Scientist: The target is a response receiver from Geotalea, possibly one domain of the full protein: MASAKNEKKARILIAEDDPMASNLLQNMLDLIGFDTDVAQTGAEAVKMWEQGEYDLITMDVQMPRMDGLTATRIIREKEKATGGHIPIVAMSAHTFSEDEEKGYAAGMDAYLTKPLDLEHGLATIKALIEC

The starting design is an 86-residue minibinder: SREELERYLEEIKEFFKNVRRFIRNYFDKEERKEYRKKLLDLAKNFLKELKKEFGDEDEDEDEDEELIEYAEEKIDDLVDKYVFPL

In silico complex, binder last:
Amino acid sequence: MASAKNEKKARILIAEDDPMASNLLQNMLDLIGFDTDVAQTGAEAVKMWEQGEYDLITMDVQMPRMDGLTATRIIREKEKATGGHIPIVAMSAHTFSEDEEKGYAAGMDAYLTKPLDLEHGLATIKALIEC
Amino acid sequence: SREELERYLEEIKEFFKNVRRFIRNYFDKEERKEYRKKLLDLAKNFLKELKKEFGDEDEDEDEDEELIEYAEEKIDDLVDKYVFPL
Repeated sequence: MASAKNEKKARILIAEDDPMASNLLQNMLDLIGFDTDVAQTGAEAVKMWEQGEYDLITMDVQMPRMDGLTATRIIREKEKATGGHIPIVAMSAHTFSEDEEKGYAAGMDAYLTKPLDLEHGLATIKALIEC
Repeated sequence: SREELERYLEEIKEFFKNVRRFIRNYFDKEERKEYRKKLLDLAKNFLKELKKEFGDEDEDEDEDEELIEYAEEKIDDLVDKYVFPL
């Protein structure tokens, strides 16, 4: 659907510690119409989410010091006080059933594998943002 | 190291494959022309970042030069295969 819905681009926070991986994901998301910012740690992701206005977070499950599950739990706990529920999409190189269960228990809303498939990724992200 | 470089090049390859498929499926001729230019600029930026990561280390200068030449060849191959045909 090539309709011009360009009043505001959705903003996505990318939590990813590898600079090359974050650069690749930024360029993929830019191509399909999103604005992005990058957090290089889970703690930075929580801070940026608090300070900014984001429509969705793509959260790498494995990051140093504060992993994506811990960052997600902190966000969900803070949302109990402030309201809202930012969509959080886990990004993982491999999907194992027990890792997915831990992600959903922490409060993640979906799982996508790396490298991101643009068509599937777009559908998932749009579905979560439009809810 | 050579192994790290190969991993990054494989990720870049998968990026261009994925993007090419998406552009061919969903963009018209004018959009493809504009995004081809953007992808050429991205390839230059990817190479620039690889040169920073693998070319400015305190290691043997000859080994760094060989790694950079390899990266240039691989990026050029990816552009030829996935970007120019758009």

Where do they meet?

Colleague: The site includes the target's helical residues M20, L24, N27, M28, L31, I32, L118 and L122, a largely hydrophobic surface with acidic D18, D30, D117 and E119 around it. The binder presents its first two helices. Every structure and binding outcome here comes from computation, not measurement. Each variant is compared with the parent, the best design so far.

Scientist: What does E11→F do in the binder's first helix? The glutamate lies near the like-charged D18 of the target.

Colleague: It is predicted to impair binding. F11 reaches the target's L24, but removing a possible repulsion and adding a hydrophobic contact brings no benefit. The contacts don't explain why.

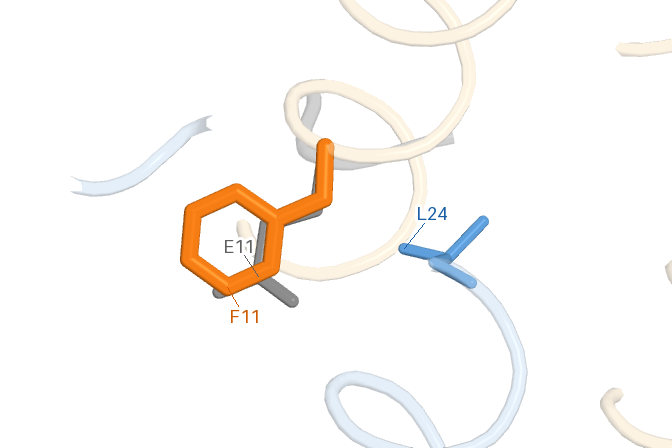
E11→F beside L24, with the old side chain gray, the new one orange and target residues blue. Throughout, dashed lines are the polar contacts of just the one model drawn; the discussion ignores those that don't recur across predictions.

Scientist: And Y8→H, where the binder's tyrosine rests against the target's M20?

Colleague: This is predicted to improve binding and becomes the parent. H8 still touches M20, and the smaller ring may fit there more easily. The gain comes despite a lost salt bridge from the binder's R21 to the target's D117.

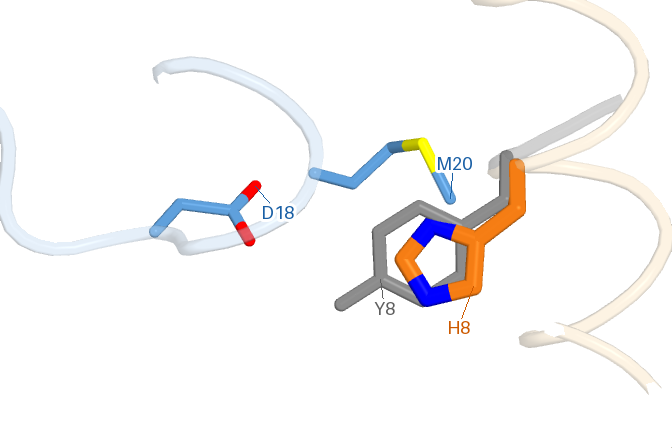
Y8→H with the target's D18 and M20.

Scientist: What about Y26→R with E49→L? The binder's Y26 touches and hydrogen-bonds to the target's E119, while E49, in the second helix, has no lasting contact.

Colleague: The pair is predicted to stabilize the complex, so both carry forward. R26 forms a salt bridge with E119, and L49 meets the target's M20 and N23, although the binder's F27 leaves L31. Either charge pairing or added hydrophobic cover could account for the gain.

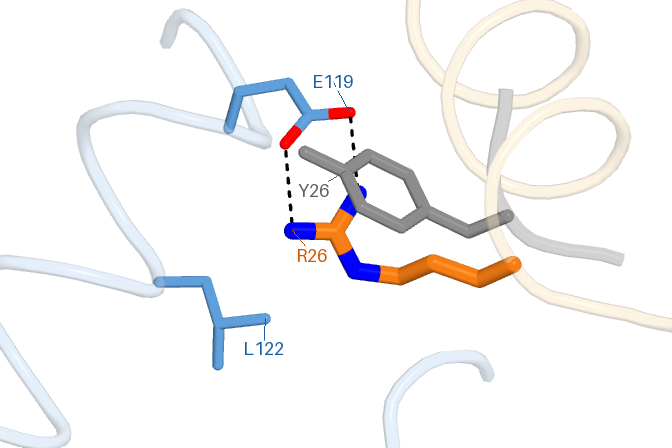
Y26→R with the target's E119 and L122.

Scientist: The binder's H8 and I12 both touch the target's M20. Suppose we take H8→M and I12→M?

Colleague: Binding is predicted to be greatly impaired, and the parent stays. Both methionines still contact M20. Flexible chains may define that surface less well than a ring and a branched residue, but the contacts alone give no explanation.

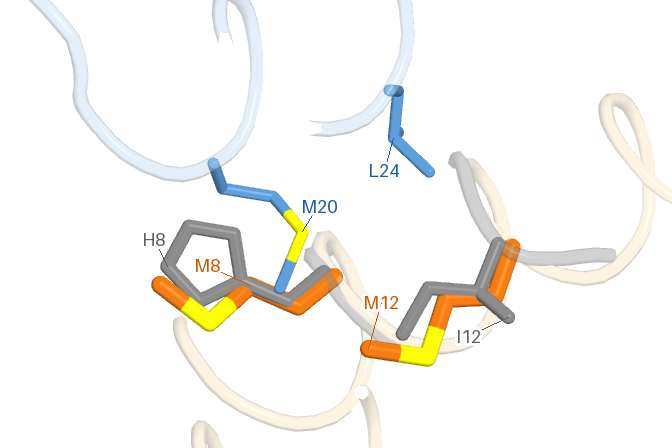
H8→M and I12→M with the target's M20 and L24.

Scientist: How do K38→R and L42→I fare in the second helix? The lysine lies against the target's L31, the leucine against its N27.

Colleague: Together they are predicted to improve binding, giving a new parent. R38 keeps L31 and adds a salt bridge and a backbone hydrogen bond to the target's D30. I42 touches both N27 and L31. Either set of new contacts might be responsible.

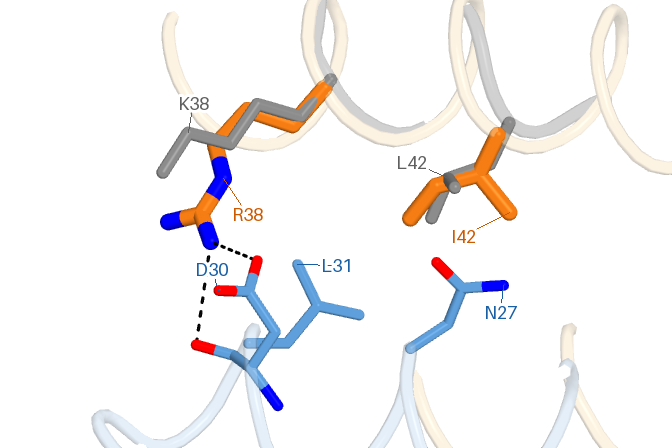
K38→R and L42→I with the target's N27, D30 and L31.

Scientist: Then R38→M with I42→L, replacing the residues that now meet the target's N27, D30 and L31?

Colleague: That is predicted to destabilize the complex severely. M38 retains only L31, L42 only N27, and the binder's L49 loses M20. Since leucine with K38 belonged to an earlier parent, losing the positive charge may add to the cost of losing isoleucine.

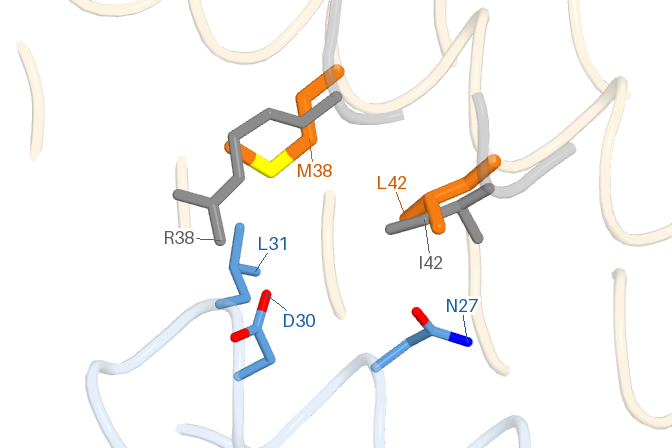
R38→M and I42→L with the target's N27, D30 and L31.

Scientist: What happens with I42→S and F46→L? The binder's I42 covers the target's N27 and L31, and F46 covers M20 and L24.

Colleague: They are predicted to impair binding. L46 keeps both partners, whereas S42 only grazes N27. Serine seems too small and polar to cover L31, though the leucine may share the blame.

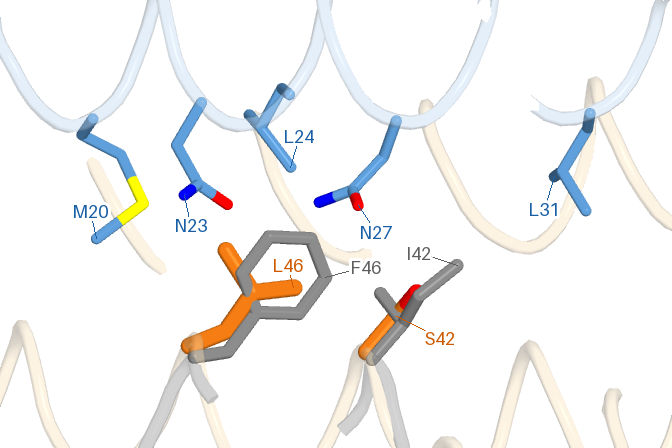
I42→S and F46→L with the target's M20, N23, L24, N27 and L31.

Scientist: Consider F22→Y with L39→F. The binder's F22 sits among the target's I32, L118, E119 and L122, and L39 just brushes L31.

Colleague: The combination is predicted to impair binding sharply. Y22 loses E119, while F39 rests on L31 and the binder's V19 gains M28. The hydroxyl may suit this mostly nonpolar pocket poorly, or the extra bulk at 39 may crowd the interface.

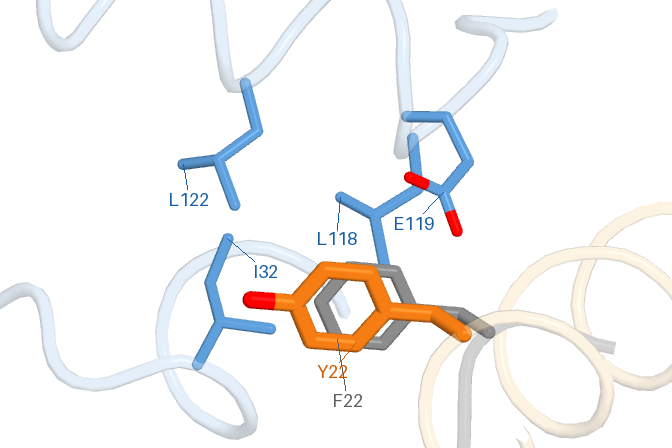
F22→Y with the target's I32, L118, E119 and L122.

Scientist: And V19→Y alone? That binder valine touches the target's L31 and L118.

Colleague: It is predicted to destabilize the complex greatly. Y19 keeps L31 but loses L118, and the binder's R38 loses its backbone hydrogen bond to D30. A large ring probably cannot fit where valine sits between the two leucines.

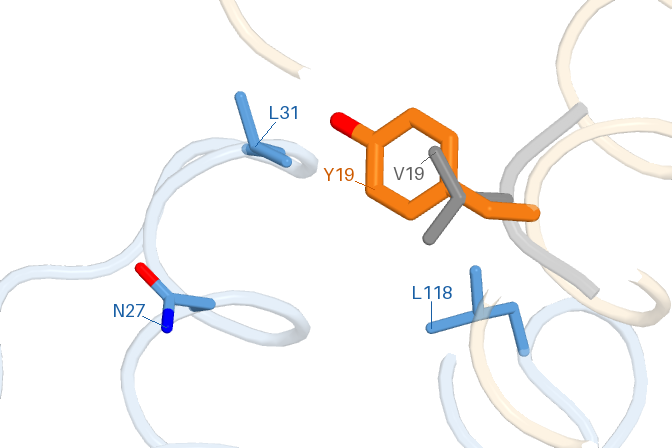
V19→Y with the target's N27, L31 and L118.

Scientist: What of F15→N with R38→K? The binder's F15 spans the target's L24, N27 and M28, while R38 bonds to D30 and touches L31.

Colleague: Predicted binding is about the same, so the parent stands. N15 keeps L24 and M28, and K38 only L31. Elsewhere, the binder's N18 lets go of L118, its I12 moves from M20 to L24, its E11 reaches L24, and its R7 pairs with the target's D18. These new contacts may offset the losses.

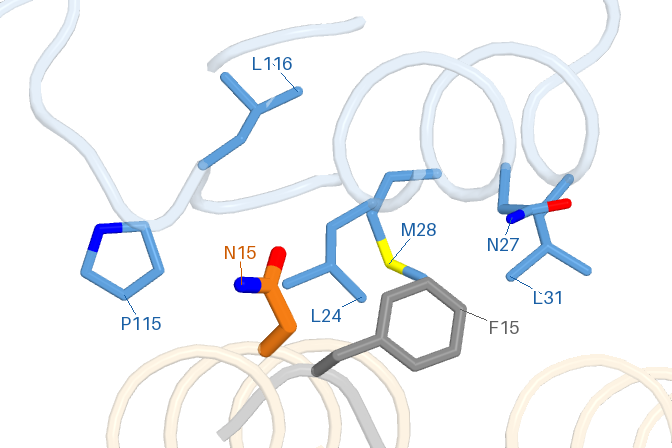
F15→N with the target's L24, N27, M28, L31, P115 and L116.

Scientist: How about I12→F with F22→H? The binder's I12 touches the target's M20, and F22 occupies the pocket of I32, L118, E119 and L122.

Colleague: These are predicted to impair binding heavily. F12 trades M20 for L24. H22 hydrogen-bonds to E119 but loses L122, and the binder's N18 and R38 each lose a bond to the target backbone. Both ring replacements at 22 are more polar than phenylalanine, which suggests a hydrophobic preference, though neither appears alone.

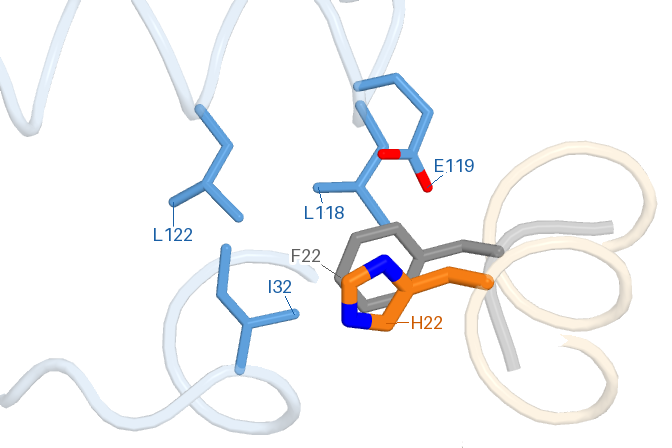
F22→H with the target's I32, L118, E119 and L122.

Scientist: Take F15→L with N18→E. The binder's F15 contacts the target's L24, N27 and M28, and N18 touches L118 and hydrogen-bonds to the backbones of L116 and L118.

Colleague: The complex is predicted to be strongly destabilized. L15 loses N27. E18 keeps L118 and gains M28, but drops the L116 bond and brings a negative charge near the target's D117. Since N15 loses N27 in a tolerated variant, repulsion is a plausible cause, without clearing the leucine.

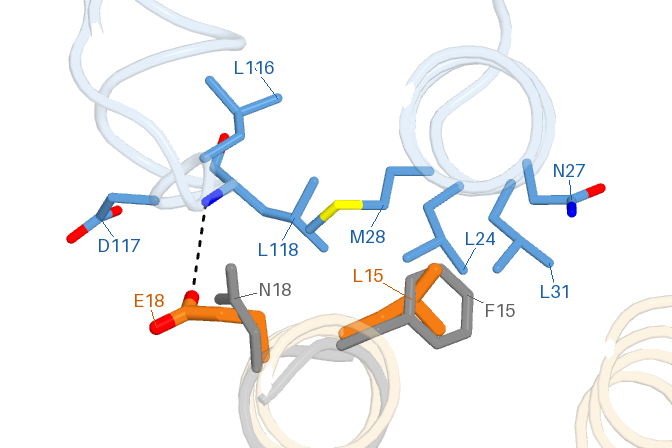
F15→L and N18→E with the target's L24, N27, M28, L31, L116, D117 and L118.

Scientist: What do F46→V and E53→M do? The binder's F46 lies over the target's M20 and L24, and E53 makes no consistent contact.

Colleague: They are predicted to stabilize the complex, and both join the parent. V46 keeps only M20, which M53 touches lightly. The binder's I12 gains L24, and its E14 gains P115. The smaller residue may let the helices settle differently, or removing a glutamate may help against this acidic site.

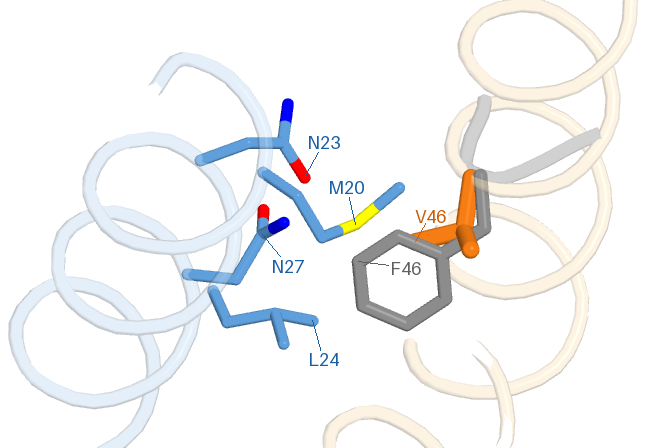
F46→V with the target's M20, N23, L24 and N27.

Scientist: And K48→A, at a second-helix position with no persistent target contact?

Colleague: Predicted binding is essentially unchanged, and the mutation is not kept. Alanine also stays clear of the target, so the position probably contributes little to the interface.

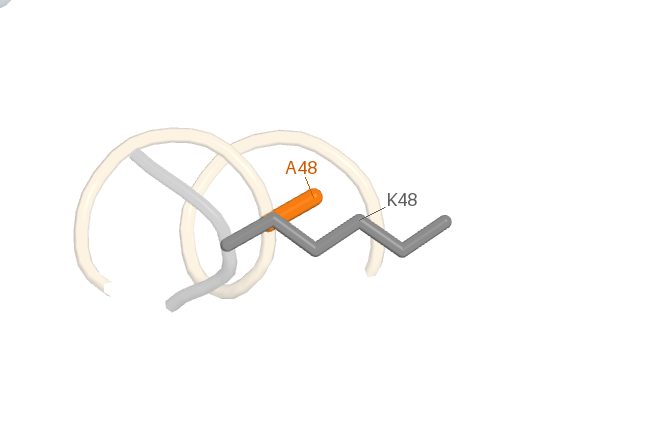
K48→A, with no target residue close enough to draw.

Scientist: What about R38→K by itself? The arginine touches the target's L31 and has both bonds to D30.

Colleague: It leaves predicted stability much as it is, so R38 stays. K38 holds L31 without either bond, and the binder's N18 loses its nonpolar contact with L118. The D30 bonds therefore seem dispensable, which points toward I42 as the source of the earlier paired gain.

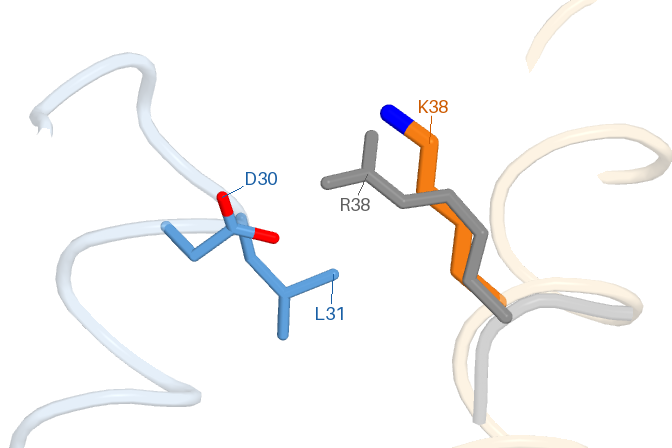
R38→K with the target's D30 and L31.

Scientist: And F15→I alone, replacing the ring that lies across the target's L24, N27 and M28?

Colleague: This is predicted to impair binding. I15 exchanges N27 for P115. The binder's E14 loses P115 and its N18 loses the L116 bond and some L118 contact, although V19 and M53 gain contacts. Branching may disturb the fit beside the target's loop, but the tolerated N15 variant also disturbs N18, so the cause is uncertain.

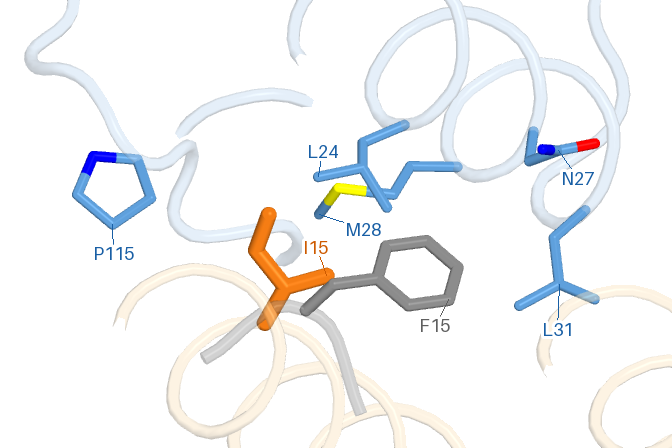
F15→I with the target's L24, N27, M28, L31 and P115.

Scientist: Consider N18→S with K52→R. The binder's N18 bonds to the backbones of the target's L116 and L118 and touches D117 and L118, while K52 has no regular partner.

Colleague: No real change in binding is predicted, and neither is retained. S18 keeps just the L118 backbone bond, and R52 finds no partner. One bond from a small neutral residue may suffice.

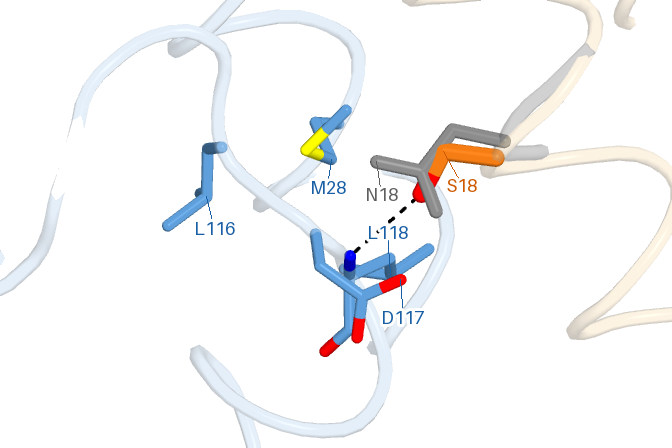
N18→S with the target's M28, L116, D117 and L118.

Scientist: What if N18→S, replacing those same loop contacts, comes with K51→R, another lysine without a stable partner?

Colleague: The complex is predicted to be about as stable as the parent, which remains. S18 again bonds to the L118 backbone, and R51 stays off the target. This supports serine being tolerated at 18.

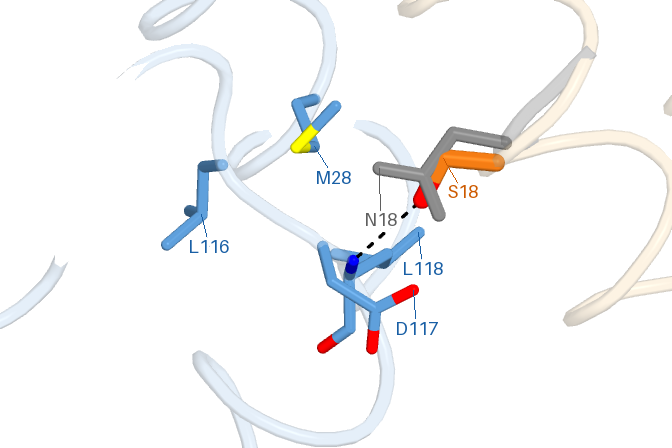
N18→S, from the variant with K51→R, beside the target's M28, L116, D117 and L118.

Scientist: Which design is best overall?

Colleague: The one carrying Y8→H, Y26→R, K38→R, L42→I, F46→V, E49→L and E53→M. It is predicted to improve binding greatly over the start, with a confidently modelled interface: SREELERHLEEIKEFFKNVRRFIRNRFDKEERKEYRKRLLDIAKNVLKLLKKMFGDEDEDEDEDEELIEYAEEKIDDLVDKYVFPL

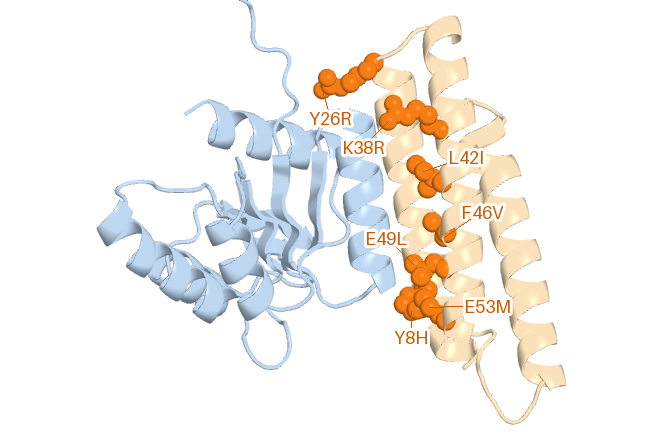
The final complex, with the target pale blue, the binder pale orange and side chains that differ from the start as orange spheres.

Scientist: So what does this target want from a binder?

Colleague: The predictions favor closely fitted hydrophobic cover. On the binder, that means compact V19 and I42 against the target's L31, F22 in the pocket by I32, L118 and L122, and H8, I12, V46 and L49 around M20. F15 suits L24 and M28, although asparagine is tolerated in one pairing.

At the acidic edge, they favor R26 opposite the target's E119, arginine or lysine at 38 near D30, and neutral asparagine or serine at 18 to bond with the backbone. Binder positions 48, 51 and 52 appear permissive.

They disfavor tyrosine at 19, phenylalanine at 11 and isoleucine at 15. On evidence from paired mutations only, they also argue against polar rings at 22, glutamate at 18, serine at 42, methionine at 38, and methionines at both 8 and 12.